# Tuning a nanobody against an ANR family regulator

A tryptophan sits in a loop near the N terminus of our target, an ANR family transcriptional regulator from Enterobacteriaceae. The binder, a nanobody, meets this ring and the neighboring helices. All structures here are modelled, so every effect on binding is a prediction rather than a measurement.

Target sequence: MDWQSDKRDPATLWFSLSSRAAEHEQGKEWHIAALLWKEAAQYAKAHLNIEWANLRGDFCTLRANRLPKYNE

Starting nanobody: QLQLVESGGGLVQAGGSMRLSCAASRNVYLYYVGWHRQAPGKQRELVAKILLGTPYYEDSVKGRFTISRDNTKNTVYLQMNSLKVEDTAVYYCAAISLMTKRDYWGQGTQVTVSS

Predicted complex (target, then binder):
């Protein structure tokens, strides 16, 4: 219930979450990567990073919904 | 359905150490997992949480408490060092799913620090 406490180190969370999202994306684990990109976007400070993380999350969501055999 | 079971609480002298364990019934890789505490007459407060190996700590416990996870055992630990009487509380393990945003709570374990 008390997860809404002030987060004092968003830059550390941005780096950790975006790095792991990129690793899962590179491994084509699309659903996991999408979740991590969307979570990373919540901790990004720069507007460009927020936009980038959301775009990568949307891309990974699209890939997760279009399985290789379906897209053929 | 995720179930969380705490263990490791008890009585300890001020300045001492104690480790709490939180066993999860399934893998919690995509969960924030953390510890909250509630002292008598006070509101429950977040103590520490961890996601993907990155911890967060409340200022009052920084440098004294360490949260860690062992994914092979689906277990999260809270190592509490340099304990103070003010750390006396019921400690709850909790987790929030990144997928569903639902939270899950353990039963709580009492930690009592005597002077």
């Amino acid at each position: 219930m008390d997860w809404q406490s002030d987060k004092r180190d968003p830059a550390t969370l941005w780096f950790s979450l975006s790095s792991r999202a990129a690793e899962h994306e590179q491994g084509k684990e699309w659903h996991i990567a999408a979740l991590l990109w969307k979570e990373a976007a919540q901790y990004a400070k720069a507007h460009l990073n927020i936009e980038w993380a959301n775009l990568r999350g949307d891309f990974c969501t699209l890939r997760a919904n279009r399985l290789p055999k379906y897209n053929e | 359905q995720l179930q969380l079971v705490e263990s490791g609480g008890g009585l300890v002298q001020a300045g001492g150490s104690m480790r709490l364990s939180c066993a999860a019934s399934r893998n919690v890789y995509l969960y924030y997992v953390g510890w909250h505490r509630q002292a008598p007459g006070k509101q429950r407060e977040l103590v520490a949480k961890i996601l993907l190996g990155t911890p967060y700590y409340e200022d009052s416990v920084k440098g004294r408490f360490t949260i860690s996870r062992d994914n092979t055992k689906n277990t999260v630990y809270l190592q509490m060092n340099s304990l103070k009487v003010e750390d006396t509380a019921v400690y709850y393990c909790a987790a929030i799913s990144l997928m569903t945003k639902r939270d899950y709570w353990g039963q709580g374990t009492q930690v009592t620090v005597s002077s």

Numbering is sequential along each chain.

## p.Tyr56Leu and p.Leu98Val

Problem: Binder Tyr56 in CDR2 rests on target Arg8, and Leu98 in CDR3 on target Glu39. Would swapping the starting design for this mutant improve predicted binding?

Solution: No, it is a lateral change. Leu56 shifts to target Asp9 and Leu13, while Val98 still meets Glu39, suggesting that neither original side chain is essential. We keep the starting design.

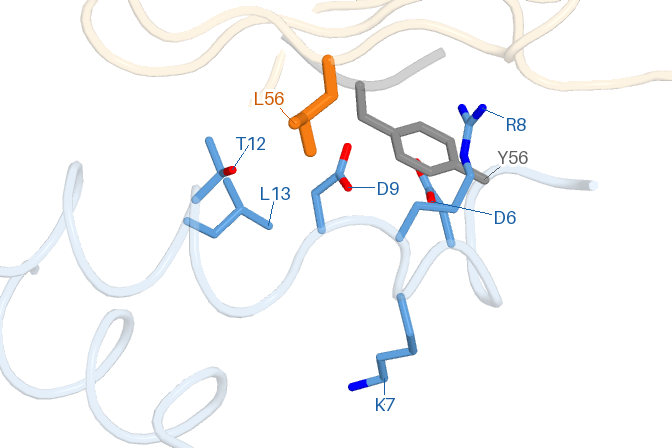
The p.Tyr56Leu edit near target Arg8, Asp9 and Leu13, with the old side chain gray, the new orange and target residues blue. Here and below, any dashes link polar atoms that lie close in one sampled model; the text counts only contacts that most of the models share.

## p.Met99His

Problem: Binder Met99 in CDR3 lies against target Leu35. Would histidine likely compromise the hold?

Solution: Yes, the predicted hold weakens. The mutant has no reliable pose, but a polar ring may suit Leu35 less than flexible methionine does.

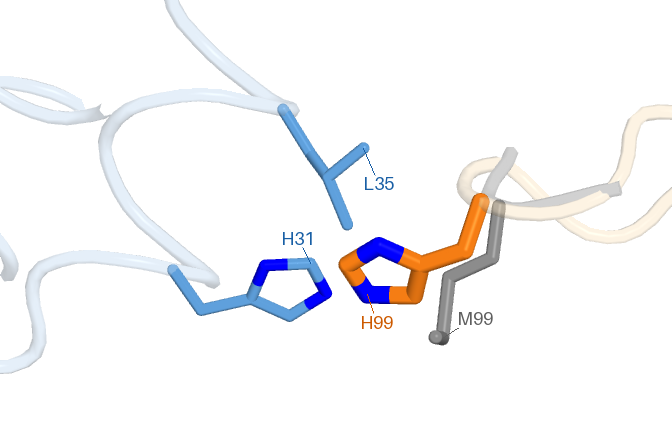
The p.Met99His edit overlaid on the earlier pose, near target His31 and Leu35.

## p.Leu52Glu and p.Ala94Trp

Problem: Binder Leu52 in CDR2 touches target Arg20 and Leu36, and Ala94 in CDR3 touches the target's tryptophan, Trp3. Is it correct that this mutant outperforms the best design so far?

Solution: Incorrect; it is predicted to underperform. Its placement is uncertain, though charge beside Leu36 or crowding at Trp3 could be responsible.

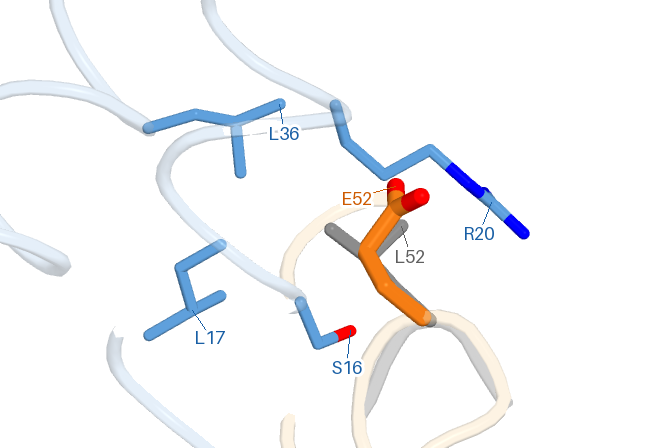
The p.Leu52Glu edit overlaid on the earlier pose, near target Arg20 and Leu36.

## p.Tyr29Thr

Problem: Binder Tyr29 in CDR1 leans on target His24 and hydrogen-bonds to it. Would switching to threonine improve binding?

Solution: No, a setback is predicted. No dependable pose emerges; threonine is probably too short to replace the ring and its hydroxyl.

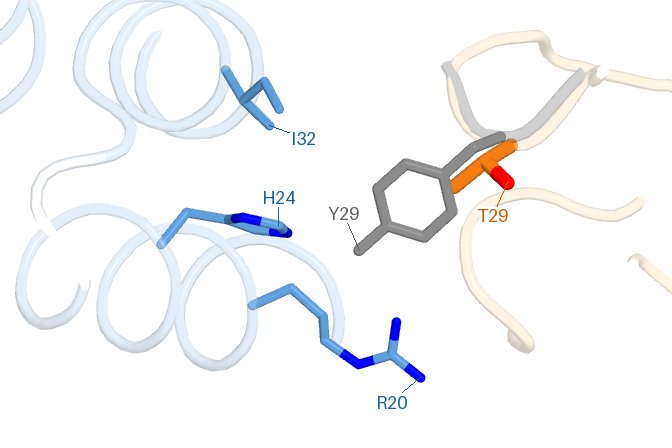
The p.Tyr29Thr edit overlaid on the earlier pose, near target His24.

## p.Leu52Asn and p.Ala94Met

Problem: Binder Leu52 meets target Arg20 and Leu36, and Ala94 meets target Trp3. Would these edits likely loosen the hold?

Solution: Yes, a looser hold is expected. The new contacts are uncertain. Again, polarity at 52 or bulk at 94 may hurt, but we cannot separate them.

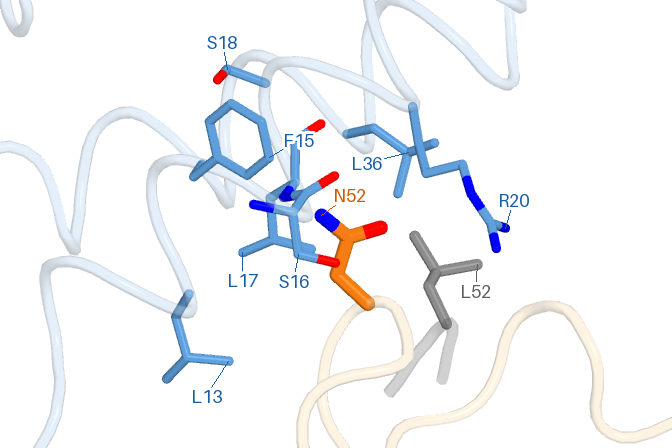
The p.Leu52Asn edit overlaid on the earlier pose, near target Leu17, Arg20 and Leu36.

## p.Tyr56Asp and p.Ile96Arg

Problem: Binder Tyr56 contacts target Arg8, and Ile96 in CDR3 contacts target Trp3. Is it correct that this mutant beats the best design so far?

Solution: Correct; predicted binding is far better, and both edits carry forward. Asp56 touches target Leu13, while Arg96 stays on Trp3 and hydrogen-bonds to the backbone of target Met1. Binder His36 gains contact with Met1, and binder Leu46 and Asp103 with Trp3. Arginine's long stem and polar tip may suit this loop, although either edit could drive the gain.

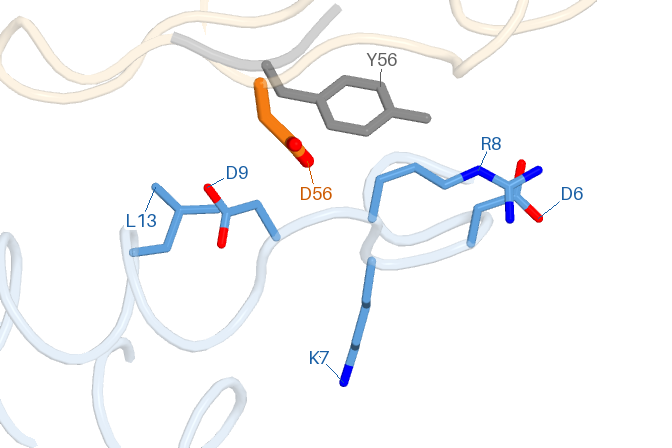
The p.Tyr56Asp edit near target Arg8 and Leu13.

## p.Glu58Lys and p.Ala95Met

Problem: Binder Glu58 in CDR2 grazes target Arg8, and Ala95 in CDR3 grazes target Trp3. Would adopting this mutant improve binding?

Solution: No, it is a predicted setback. Lys58 only brushes target Asp6, and Met95 hardly reaches Trp3, so the contacts do not explain the loss.

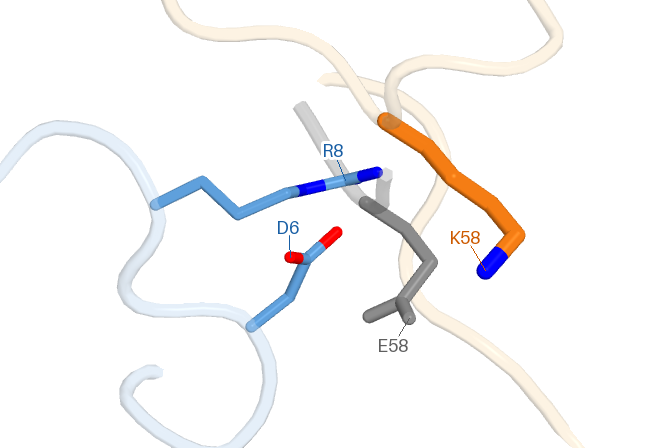
The p.Glu58Lys edit near target Asp6 and Arg8.

## p.Asp103Val

Problem: Binder Asp103 in CDR3 hydrogen-bonds to target Trp3. Would valine likely compromise the hold?

Solution: Yes, the modelled hold suffers. Valine cannot make that bond, and binder Lys49 and Arg96 lose theirs to the target backbone at Trp3 and Met1. Aspartate may help organize this polar network.

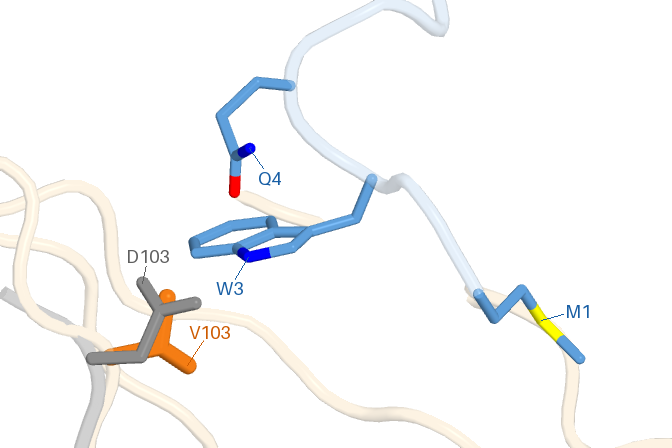
The p.Asp103Val edit near target Met1, Trp3 and Gln4.

## p.Tyr29Asn and p.Glu58Ala

Problem: Binder Tyr29 now hydrogen-bonds to target Arg20 and His24, while Glu58 skims target Arg8. Is it correct that this mutant outperforms the best design so far?

Solution: Incorrect; it is predicted to fall far behind, with no trustworthy pose. Losing tyrosine is the likelier cause, since Glu58 touches so little.

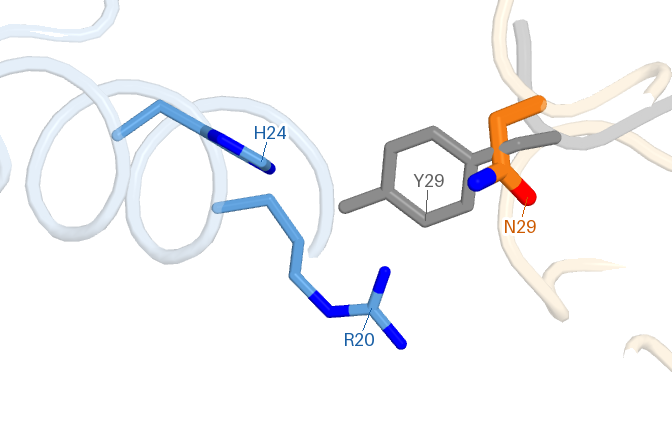
The p.Tyr29Asn edit near target Arg20 and His24.

## p.Tyr32Leu and p.Leu51Glu

Problem: Binder Tyr32 in CDR1 touches target Trp3 and hydrogen-bonds to target Glu39 and Tyr43. Leu51 in CDR2 covers target Leu17. Would this swap improve binding?

Solution: No, a large setback is predicted, and the pose is unresolved. Leucine lacks tyrosine's hydroxyl, and glutamate brings charge to a greasy patch; either could hurt.

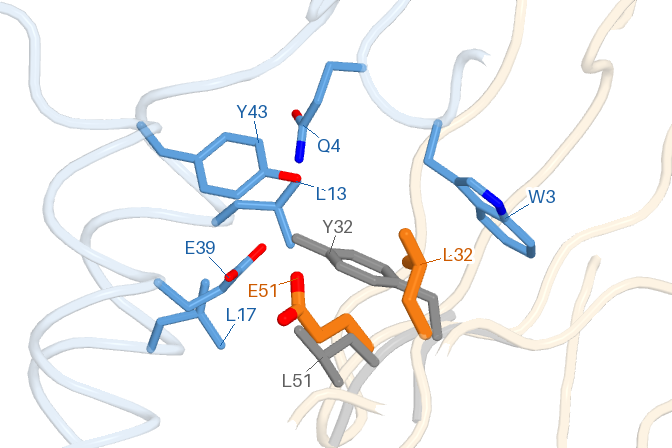
The p.Tyr32Leu and p.Leu51Glu edits overlaid on the earlier pose, near target Trp3, Leu17, Glu39 and Tyr43.

## p.Leu30Lys

Problem: Binder Leu30 in CDR1 nestles against target Ile32. Would lysine likely weaken the hold?

Solution: Yes, the predicted hold is far weaker. The mutant cannot be placed reliably, plausibly because burying a charge against isoleucine is costly.

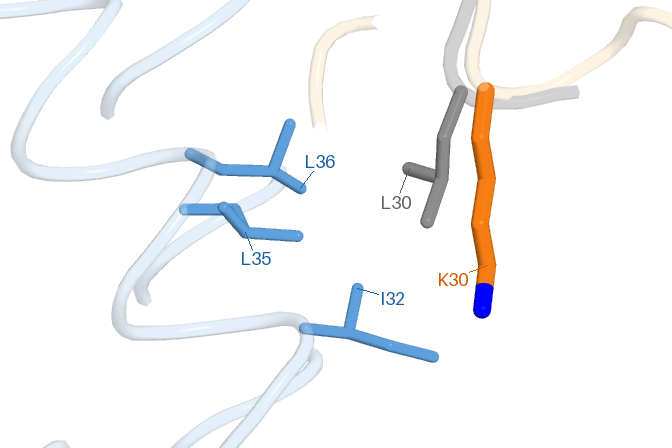
The p.Leu30Lys edit overlaid on the earlier pose, near target Ile32, Leu35 and Leu36.

## p.Asp56Asn and p.Met99Glu

Problem: Binder Asp56 touches target Leu13, while Met99 now only grazes target Leu35. Is it correct that this mutant surpasses the best design so far?

Solution: Correct; predicted binding improves, and we keep both edits. Glu99 hydrogen-bonds to target His31 and lies against Leu35, while Asn56 skims target Asp6, Asp9 and Leu13. The new bond, or reduced repulsion from those aspartates, may outweigh the hydrogen bonds lost by binder Leu52 and Arg96.

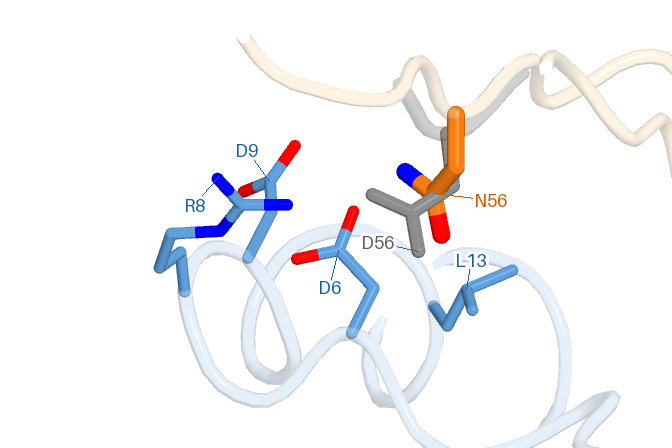
The p.Asp56Asn edit near target Asp6, Asp9 and Leu13.

## p.Arg96Ile and p.Glu99Lys

Problem: Binder Arg96 rests on target Trp3, and Glu99 engages target His31 and Leu35. Would trading them for isoleucine and lysine improve binding?

Solution: No, predicted binding is far worse, with no settled pose. Reversing the charge beside His31 may hurt, as may losing arginine's reach.

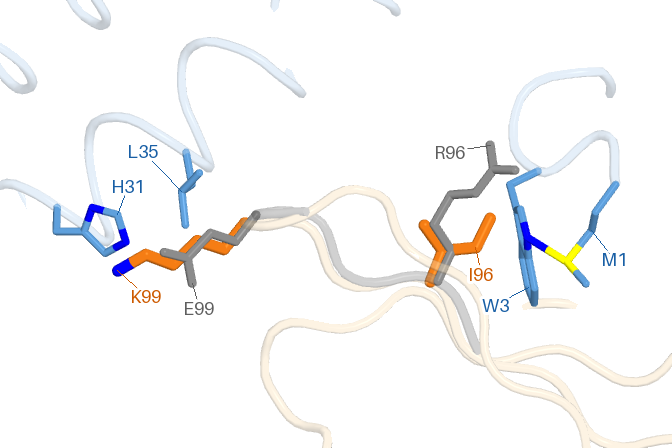
The p.Arg96Ile and p.Glu99Lys edits overlaid on the earlier pose, near target Trp3 and His31.

## p.Gly53Glu

Problem: Binder Gly53 in CDR2 makes no consistent contact with the target. Would glutamate likely compromise the hold?

Solution: Unlikely; the hold is predicted to tighten greatly, and the edit carries forward. Glu53 hydrogen-bonds to target Ser16 and forms a salt bridge with target Arg20, which probably explains much of the gain. Binder Tyr29 also settles against Arg20, and binder Lys49 pairs with target Asp6.

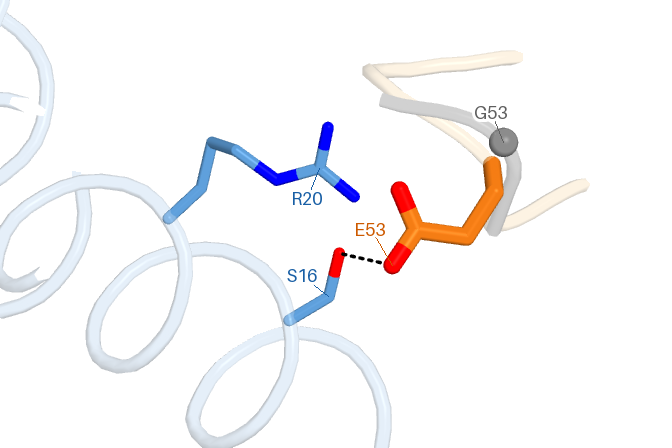
The p.Gly53Glu edit near target Ser16 and Arg20.

## p.Tyr29Asn and p.Arg96Ile

Problem: Binder Tyr29 engages target Arg20 and His24, and Arg96 lies on target Trp3. Is it correct that this mutant outperforms the best design so far?

Solution: Incorrect; it is predicted to underperform badly. Ile96 touches target Trp3 and Gln4, but Asn29 finds no lasting partner, and binder Glu53 loses its bond to target Ser16. This fits a need for tyrosine at 29, though both edits may contribute.

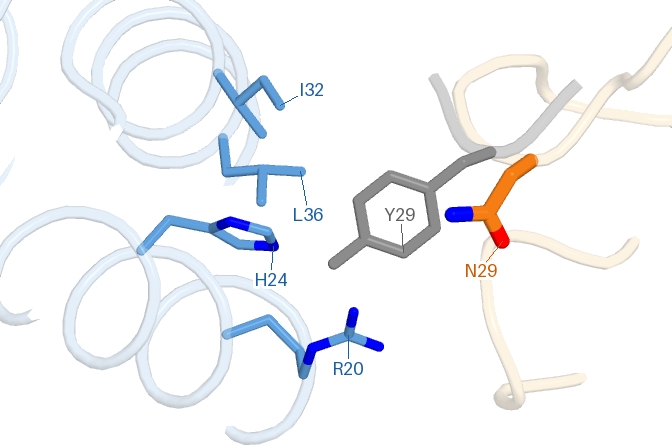
The p.Tyr29Asn edit near target Arg20, His24 and Ile32.

## p.Ala95Ile and p.Glu99Tyr

Problem: Binder Ala95 brushes target Trp3, while Glu99 bonds to target His31 and touches target Leu35. Would moving to this mutant improve binding?

Solution: No, a large setback is expected. Tyr99 keeps Leu35 but loses the His31 bond, and Ile95 adds little contact. The missing bond or extra bulk at 95 may be responsible.

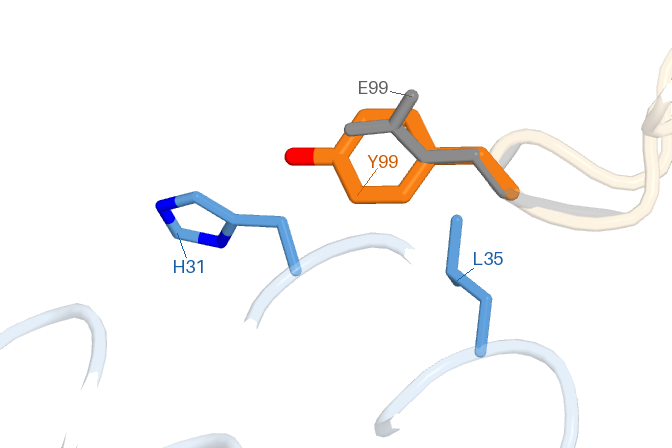
The p.Glu99Tyr edit near target His31 and Leu35.

## What this target wants

The best design overall carries p.Gly53Glu, p.Tyr56Asn, p.Ile96Arg and p.Met99Glu. Its interface is confidently modelled, and its predicted binding is far better than the start's.

Final sequence: QLQLVESGGGLVQAGGSMRLSCAASRNVYLYYVGWHRQAPGKQRELVAKILLETPNYEDSVKGRFTISRDNTKNTVYLQMNSLKVEDTAVYYCAARSLETKRDYWGQGTQVTVSS

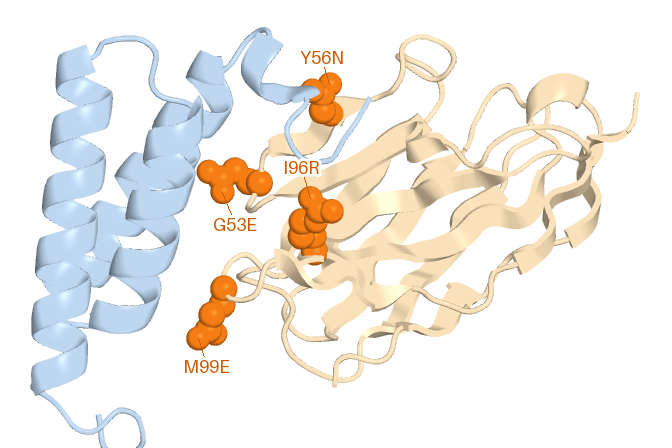
The final complex, with the target pale blue, the binder pale orange and side chains that differ from the start as orange spheres.

Around target Trp3, the predictions favor binder Tyr32, Arg96 and Asp103, with small residues at 94 and 95. Along the helices, they favor binder leucines at 30, 51 and 52 for hydrophobic packing, Tyr29 against target His24, and Glu53 opposite target Ser16 and Arg20. Binder Glu99, facing target His31, is favored together with neutral Asn56.

The predictions argue against shortening binder Tyr29, charging position 30, or placing histidine at 99 or valine at 103. On the weaker evidence of paired edits, they also discourage polar residues at 51 and 52, bulk at 94 and 95, and lysine or tyrosine at 99.